User: The target is a bacterial SCP2 sterol-binding domain-containing protein: MNSARLNTIDEVIASMPQRFQPEASRKLQADFQWQISGPGGRNFCLRVNDGSLQVVDGLVPEPSVTFSTDDVTYLRLVNGDIKGMTAILTRKLTMRGSIYLASKMDVIFK

The starting antibody Fv is: VH: QVQLQESGPGLVKPSQTLSLTCSFSGFSLSTSGVSVGWIRQPSGKGLEWLAHIFWDDAKVYNPSLKSRLTISKDTSKNQVSLKITSVTAADTAVYFCAHYDFLDPEDVYWGQGTLVTVSS VL: DIQMTQSTSSLSASVGDRVTITCRASQSISKYLNWYQQKPGKAVKLLIYYANKLASGVPSRFSGSGSGTDYTLTISSLQQEDFATYFCQQILRFPFTFGQGTKLEIK

A model of the two together, with the target as the first chain:
């Protein structure tokens, strides 16, 4: 099923329950913090707990991994215009935390 | 059964380009999370990571060597290649390729290594 | 970049001894650390992943511990086949970096 293109961060956040893959998150407890700069940006955390997802507005105290990018790059990522590993390795997407947890994003959210 | 095997020229003259090939089986570079990297070890010295290539063709290089390194893959042949330009005696080492699965951290497999000597 | 240090370059021990090898990171690596065994002419073998998890097929005499910046590999009762060089590697992020190695020799 092809997803419609997403044009705002609010649309992306609203789409997260549909993109979430519960079976891929079994035995995983992690907070994926997003810090998105720019006019359309905002902070939010994807809290994953063994098959469940909670979207938390703002910053959480001790996230498992933090991703930082601008709003344009983030929308390109979620629309599939660029790959996550490419963005990390070219520093268009900054991450603090584990490359292993970062790699999990691609299977947990589709 | 995951296996990796390096092949290379054995002997290379200074200023030439060193070309290495990693041939592997037991996994596919089309699988999400899969990667192959290159690590080298000069005689009696520690291991130095060189480069990695991912299933989606993303590439990362050791910053101290980046201008001299090119990594590429041929998914249909189950091969990864590394080129090192303008070699000197400092590039003499055993070269290993290794598979890391970034979705399954227990899946780390190395080849036996291949010796490359840079000598006039 | 994260620097990894193994301060002991070689270690002599007898079969049956308990052996401990240490590895220190220049900053916290949150248990993202592997231990490897290297024997001449052989593929490098993963022993321990994520600081303390035993890799498949590795004898239970091998164990890992540590957190933050300080990590150890322990061999509880050294066997003849354990002669090798042992390396740690941080796997938190690129560039991947290794300790200098500790060569384990029988007395």
């Amino acid at each position: 099923m092809n997803s419609a293109r997403l044009n705002t961060i609010d649309e992306v956040i609203a789409s997260m329950p549909q993109r979430f893959q519960p079976e891929a998150s079994r035995k995983l407890q992690a907070d994926f913090q997003w810090q998105i700069s720019g006019p359309g940006g905002r902070n939010f955390c994807l809290r994953v707990n063994d098959g469940s997802l909670q979207v938390v507005d703002g910053l959480v105290p001790e996230p498992s991994v933090t991703f930082s990018t601008d709003d344009v790059t983030y929308l390109r990522l979620v629309n599939g215009d660029i790959k996550g590993m490419t963005a990390i390795l070219t520093r268009k997407l900054t991450m603090r935390g584990s490359i292993y947890l970062a790699s999990k994003m691609d299977v947990i959210f589709k | 059964q995951v296996q990796l095997q390096e092949s290379g020229p054995g002997l290379v003259k200074p200023s030439q380009t060193l070309s290495l090939t990693c041939s592997f089986s037991g996994f596919s570079l089309s699988t999400s999370g899969v990667s192959v990297g290159w690590i080298r070890q000069p005689s009696g010295k520690g291991l130095e990571w060189l480069a990695h290539i991912f299933w989606d063709d993303a590439k990362v290089y050791n910053p101290s060597l980046k201008s001299r390194l090119t990594i590429s893959k041929d998914t249909s042949k189950n091969q990864v290649s590394l080129k090192i330009t303008s070699v000197t005696a400092a590039d003499t080492a055993v070269y290993f390729c290794a598979h890391y699965d970034f979705l399954d951290p227990e899946d780390v497999y190395w080849g036996q290594g291949t010796l490359v000597t840079v000598s006039s | 970049d994260i620097q990894m240090t193994q301060s002991t370059s070689s270690l002599s021990a007898s079969v049956g001894d308990r052996v401990t090898i240490t590895c220190r990171a220049s900053q916290s690596i949150s248990k993202y650390l592997n231990w490897y065994q290297q024997k001449p002419g052989k593929a490098v073998k993963l022993l321990i992943y994520y600081a303390n998890k035993l890799a498949s097929g590795v004898p239970s005499r091998f164990s890992g511990s540590g957190s933050g910046t300080d990590y150890t590999l322990t061999i509880s009762s050294l066997q003849q086949e354990d002669f090798a060089t042992y390396f740690c590697q941080q796997i938190l992020r690129f560039p991947f970096t290794f300790g200098q190695g500790t060569k384990l020799e029988i007395k």

Where do they meet?

Model: The site is mostly helical, spanning K83 to L89 and G97 to V107. Heavy-chain CDR-H2 covers the first stretch, while CDR-H3 and the light chain share the second. H: and L: mark the antibody's heavy and light chains, target residues have no prefix, and numbering is sequential along each chain. All structures and binding effects here are predicted, not measured.

User: The first candidate is H:V60F+H:F102L. H:V60 in CDR-H2 touches L89, and H:F102 in CDR-H3 lies against I99 and Y100. Does it retain, exceed or fall short of the starting design's binding?

Model: It is predicted to fall far short, with no reliable placement on the target. Phenylalanine may crowd L89, but the two mutations' effects cannot be separated. The starting design remains the current lead.

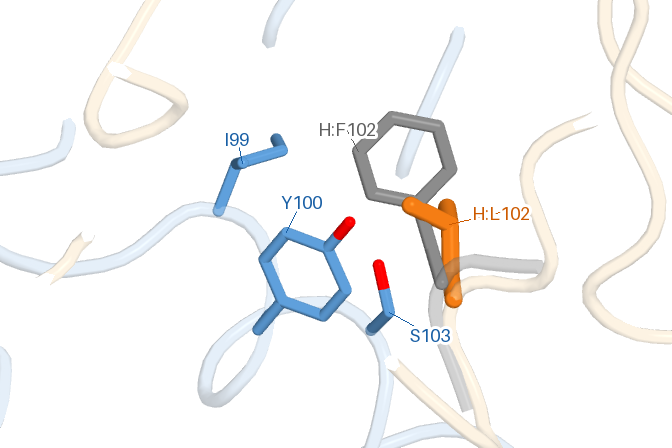
H:F102L is overlaid on the earlier pose near I99, Y100 and S103, with the old side chain gray, the new one orange and target residues blue. Each close-up shows one of several predicted models, with close polar atoms joined by dashes; the discussion ignores those that don't recur across predictions.

User: What is expected of H:L103A+L:L92K? H:L103 in CDR-H3 contacts S103, K104 and V107. L:L92 in CDR-L3 touches G97 and S98 and shares a backbone hydrogen bond with I99.

Model: Probably much weaker binding, and no dependable pose emerges. Shortening one leucine and replacing the other with a charged residue plausibly removes nonpolar packing in both places.

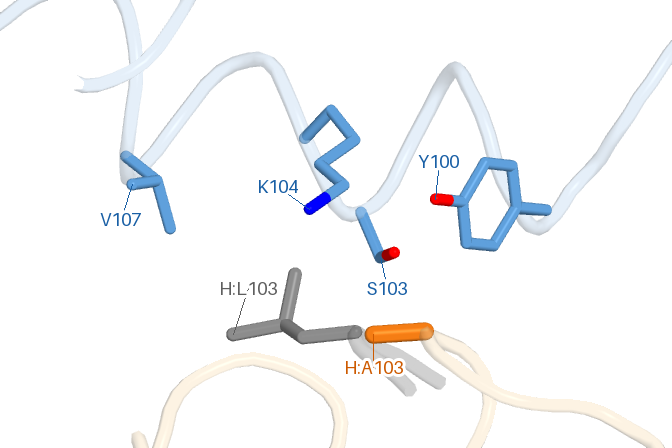
H:L103A is shown with Y100, S103, K104 and V107.

User: Is H:Y100I+H:F102I a gain, a loss or neutral? In CDR-H3, H:Y100 only grazes the target's Y100, while H:F102 meets I99 and Y100.

Model: A large predicted loss, leaving the pose uncertain. Isoleucine branches close to the backbone, so introducing two might distort the loop.

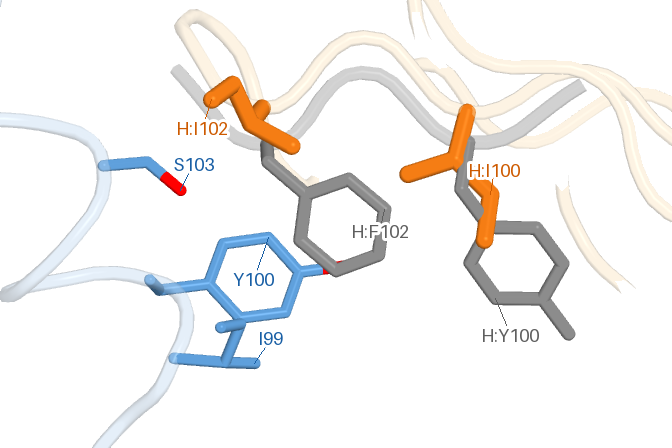
H:Y100I+H:F102I is overlaid on the earlier pose beside I99, Y100 and S103.

User: H:F54 in CDR-H2 rests on M85 and L89, and L:I91 in CDR-L3 on Y100. How does H:F54I+L:I91L compare with the current lead?

Model: It roughly retains predicted binding and is not adopted. H:I54 keeps M85 but loses L89, and L:L91 still reaches Y100. Both replacements are hydrophobic, which may preserve enough packing.

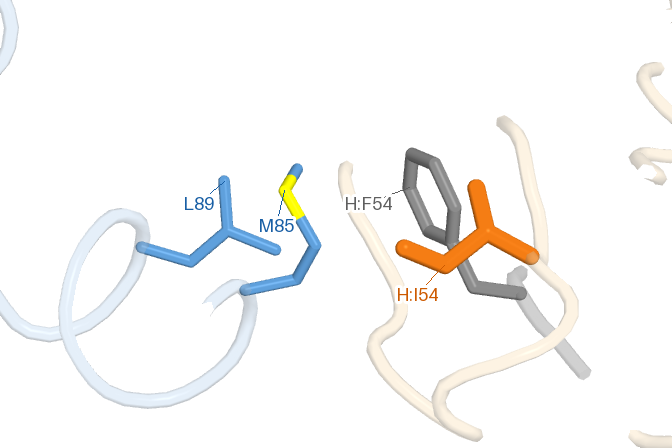
H:F54I is shown with M85 and L89.

User: What should I expect from H:K59R+H:F102Y? H:K59 in CDR-H2 brushes L89, and H:F102 sits against I99 and Y100.

Model: Probably diminished binding. Both new residues keep those contacts, while L:L92 loses G97. The added hydroxyl may be awkward to accommodate, though the contacts give no clear explanation.

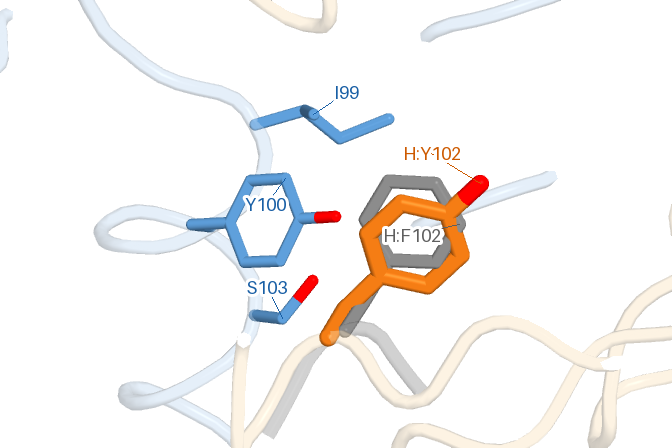
H:F102Y appears beside I99, Y100 and S103.

User: How would you label H:V34T+H:A58G? H:V34 in CDR-H1 has no consistent target contact, and H:A58 in CDR-H2 touches M85.

Model: Neutral in the prediction, so the current lead stays. H:T34 also lacks steady contact, H:G58 merely skims T86 and L89, and L:L92 loses G97. The alanine methyl's contact with M85 seems dispensable here.

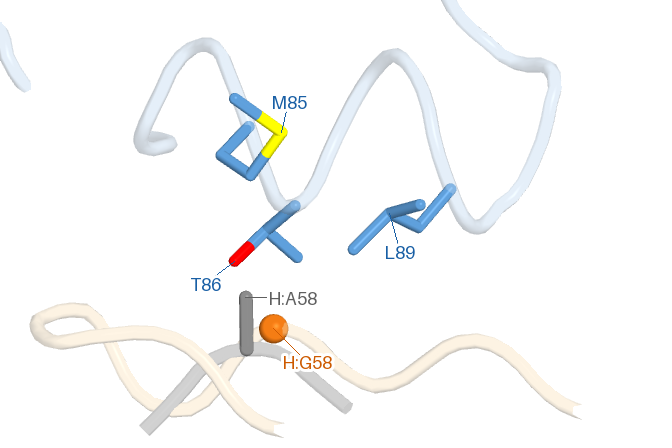
H:A58G is shown with M85, T86 and L89.

User: H:L103F+L:F94I changes the leucine against S103, K104 and V107, and a CDR-L3 residue that grazes I99. Does it match, exceed or fall short of the current lead?

Model: It falls far short in predicted binding, with no trustworthy pose. A rigid ring may fit the helix poorly at H:103, although the light-chain mutation could also be responsible.

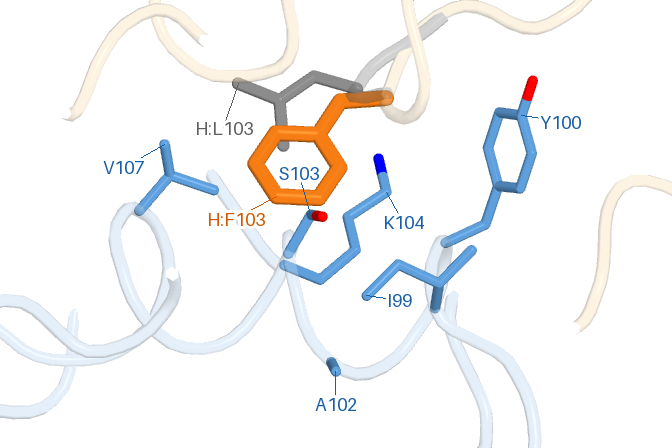
H:L103F is overlaid on the earlier pose among I99, Y100, A102, S103, K104 and V107.

User: What is the expected outcome of H:D56E+L:I91V? H:D56 in CDR-H2 lies against K83, and L:I91 against Y100.

Model: Probably improved binding, and this becomes the current lead. H:E56 keeps K83, touches M85 and hydrogen-bonds to the M85 backbone, while L:V91 still meets Y100. Glutamate's extra reach may outweigh its closeness to the similarly charged D106, though valine could contribute too.

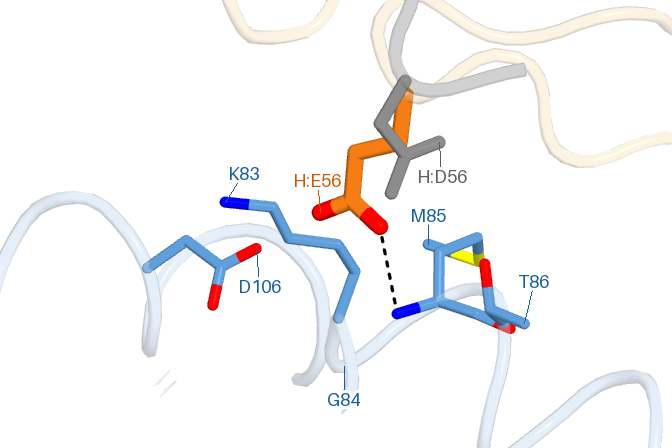
H:D56E is shown with K83, G84, M85, T86 and D106.

User: Is H:F102L+L:K53R a gain, a loss or neutral? H:F102 contacts I99 and Y100, while L:K53 in CDR-L2 has no steady target partner.

Model: A predicted gain, and both mutations carry forward. H:L102 rests on Y100, and L:R53 makes no consistent contact. H:L103 gains a backbone hydrogen bond to K104, and L:F96 now meets I99. The smaller leucine may let neighboring residues settle closer. That casts suspicion on H:V60F in the first candidate, although the background differs.

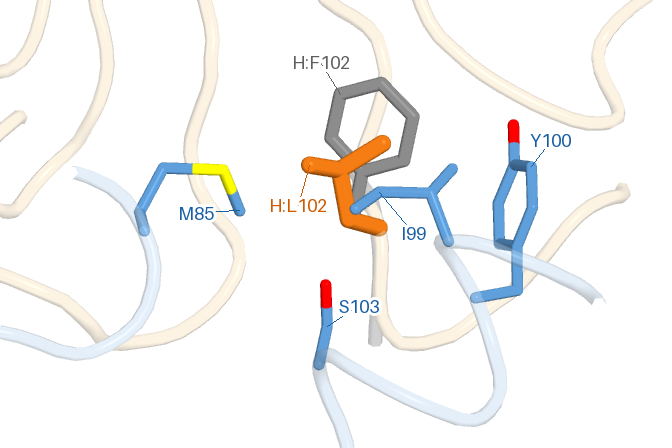
H:F102L appears with M85, I99, Y100 and S103.

User: H:F54 covers M85 and L89, and H:V60 touches L89. Does H:F54L+H:V60T retain, exceed or fall short of the current lead's binding?

Model: It is predicted to exceed it and becomes the current lead. Both positions keep their partners, and H:W55 gains contact with S103. Leucine may let CDR-H2 seat more closely, while threonine adds polarity at about valine's size. Neither can be credited alone.

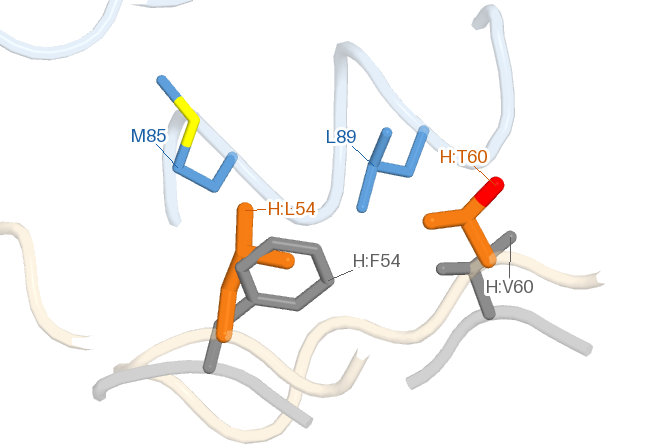
H:F54L+H:V60T is shown against M85 and L89.

User: What is expected of H:E56S+L:Y32H? H:E56 touches K83 and bonds to the M85 backbone. L:Y32 in CDR-L1 hydrogen-bonds to S98 and lies against S98 and Y100.

Model: Probably diminished binding. H:S56 only brushes K83, M85 and T86, and L:H32 keeps S98 but loses Y100. H:A58 picks up T86, but the current lead's hydrogen bond from H:S32 to D106 disappears. Both replacements may simply be too short.

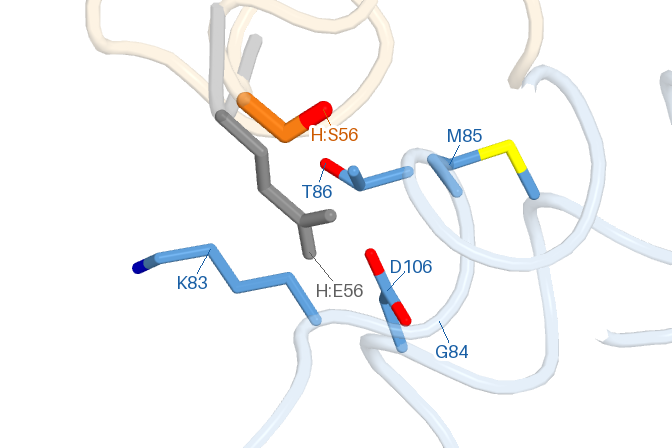
H:E56S is shown with K83, G84, M85, T86 and D106.

User: In the current lead, H:L54 touches M85 and L89, and H:L102 touches both I99 and Y100. Which label fits H:L54Y+H:L102F?

Model: A large predicted loss. The rings keep those partners, but H:S32 and H:W55 lose their hydrogen bonds to D106, and H:W55 leaves S103. Extra bulk may preserve local contacts while pushing neighbors away.

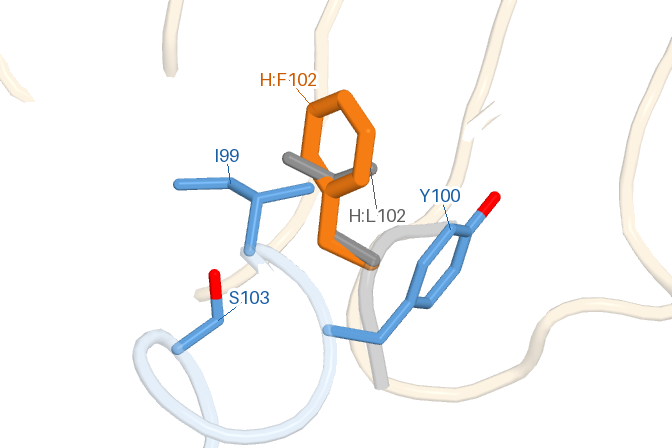
H:L102F appears beside I99, Y100 and S103.

User: How does H:L102K+L:Y32F compare? It replaces the leucine on I99 and Y100, and the tyrosine that touches Y100 and bonds to S98.

Model: Its predicted binding falls far short of the current lead's, and its placement is unresolved. Lysine brings charge to a hydrophobic patch, and phenylalanine has no hydroxyl for hydrogen bonding. Either could be costly.

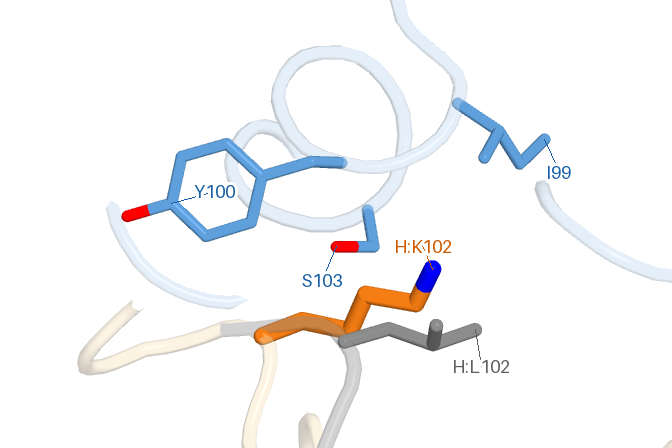
H:L102K is shown with I99, Y100 and S103.

User: H:T60 contacts L89, and L:V91 contacts Y100. What is the likely outcome of H:T60L+L:V91L?

Model: Binding is expected to weaken. Both leucines keep those contacts, but H:L54 loses L89. Since leucine at L:91 is tolerated in an earlier pairing, crowding at H:60 is a plausible, unproven cause.

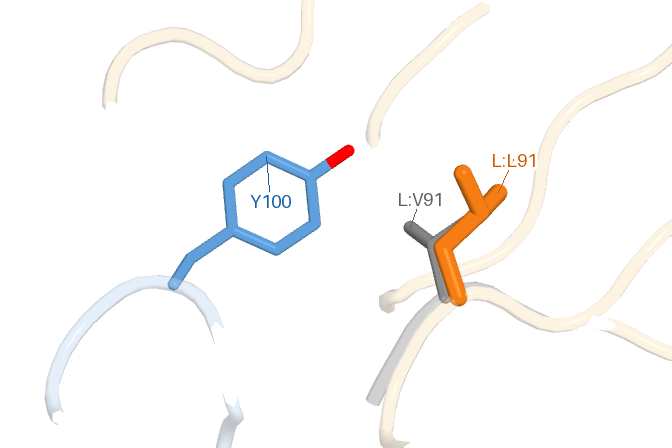
L:V91L is shown beside Y100.

User: Is H:K59F+H:T60Y a gain, a loss or neutral? H:K59 skims L89, while H:T60 rests against it.

Model: A predicted loss. H:F59 still only skims L89, H:Y60 makes glancing contact with M85, I88 and L89, and H:L54 again loses L89. This fits the idea that large residues at H:60 disturb the packing around them.

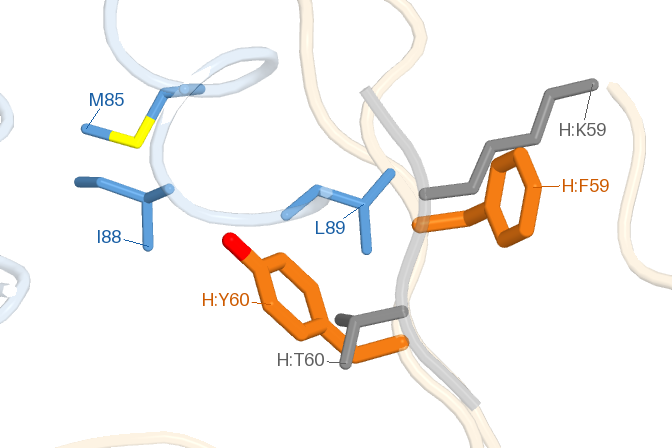
H:K59F+H:T60Y appears with M85, I88 and L89.

User: H:E56 touches K83 and bonds to the M85 backbone, while L:L92 touches S98 and pairs its backbone with I99. Where does H:E56L+L:L92Y stand against the current lead?

Model: It falls short in predicted binding. L:Y92 keeps its interactions and adds G97. H:L56 keeps K83, but the M85 bond goes, as does the H:S32 bond to D106. Those polar links seem to matter more than relieving charge repulsion near D106.

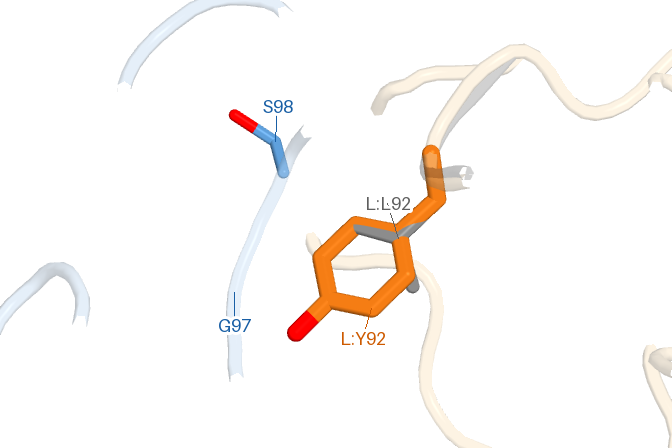
L:L92Y is shown with G97 and S98.

User: What should I expect from H:L103F+L:Y32N? H:L103 contacts S103, K104 and V107, with a backbone bond to K104, and L:Y32 engages S98 and Y100.

Model: Probably greatly diminished binding, without a credible pose. Phenylalanine may again be too bulky at H:103, but asparagine also removes the ring that lies against Y100, so the cause is ambiguous.

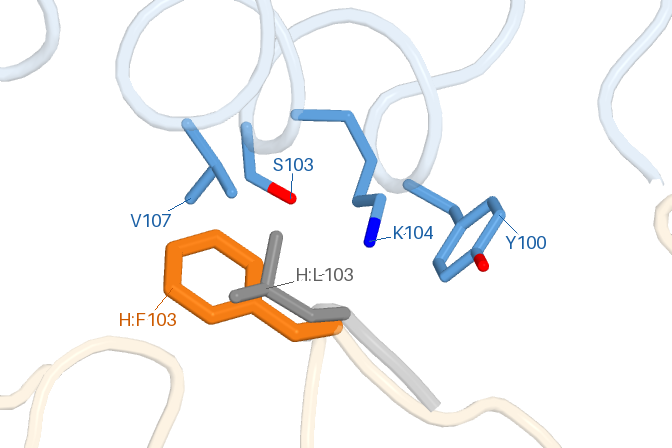
H:L103F appears with Y100, S103, K104 and V107.

User: How would you label H:L102F+H:L103A? The first leucine covers I99 and Y100, and the second S103, K104 and V107.

Model: A large predicted loss. H:F102 keeps its partners and adds a backbone hydrogen bond to S103. H:A103 retains the backbone bond to K104 but loses its packing, and H:S32 loses its bond to D106. Backbone bonds apparently cannot make up for well-fitted side chains here.

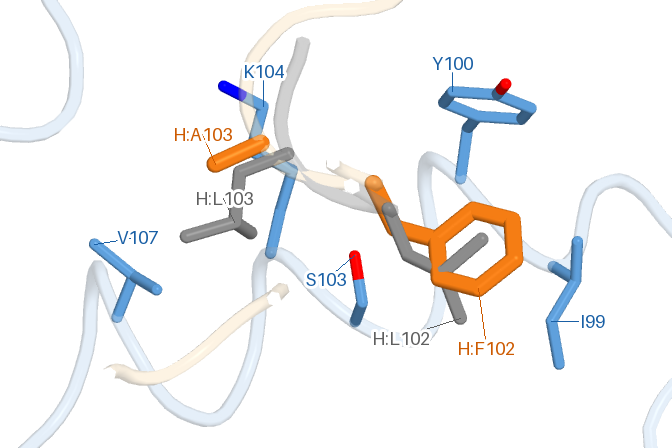
H:L102F+H:L103A is shown with I99, Y100, S103, K104 and V107.

User: Which design is best overall?

Model: The one carrying H:F54L+H:D56E+H:V60T+H:F102L+L:K53R+L:I91V. Its predicted binding is far better than the starting design's, and its interface is modelled with confidence.

Its sequence is: VH: QVQLQESGPGLVKPSQTLSLTCSFSGFSLSTSGVSVGWIRQPSGKGLEWLAHILWEDAKTYNPSLKSRLTISKDTSKNQVSLKITSVTAADTAVYFCAHYDLLDPEDVYWGQGTLVTVSS VL: DIQMTQSTSSLSASVGDRVTITCRASQSISKYLNWYQQKPGKAVKLLIYYANRLASGVPSRFSGSGSGTDYTLTISSLQQEDFATYFCQQVLRFPFTFGQGTKLEIK

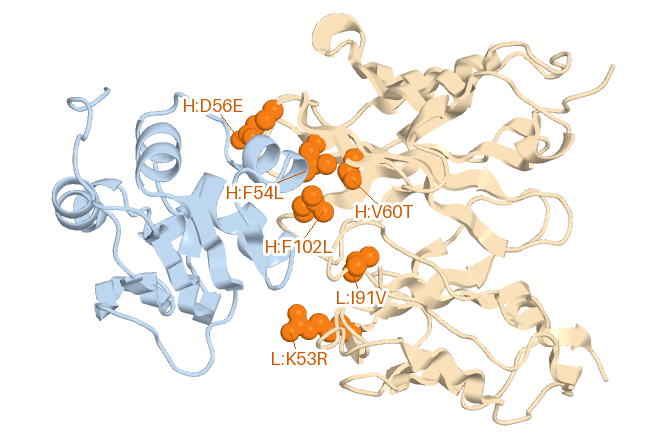
The whole final complex shows the target in pale blue and the binder in pale orange, with side chains that differ from the start as orange spheres.

User: What does this target want from a binder?

Model: The predictions favor medium-sized hydrophobic side chains: leucine at H:54 against M85 and L89, at H:102 against I99 and Y100, and at H:103 along S103, K104 and V107. Compact residues suit the flanks, with H:T60 on L89 and L:V91 on Y100.

They also favor hydrogen bonds around that packing. H:E56 reaches the M85 backbone, H:S32 and H:W55 engage D106, and L:L92 pairs its backbone with I99. L:Y32 serves both purposes, bonding to S98 while lying against Y100.

They disfavor bulk at H:60, aromatic or charged replacements for H:L102, alanine or phenylalanine at H:103, and giving up H:E56 or L:Y32. Because every candidate changes two residues, these single-position preferences remain inferences.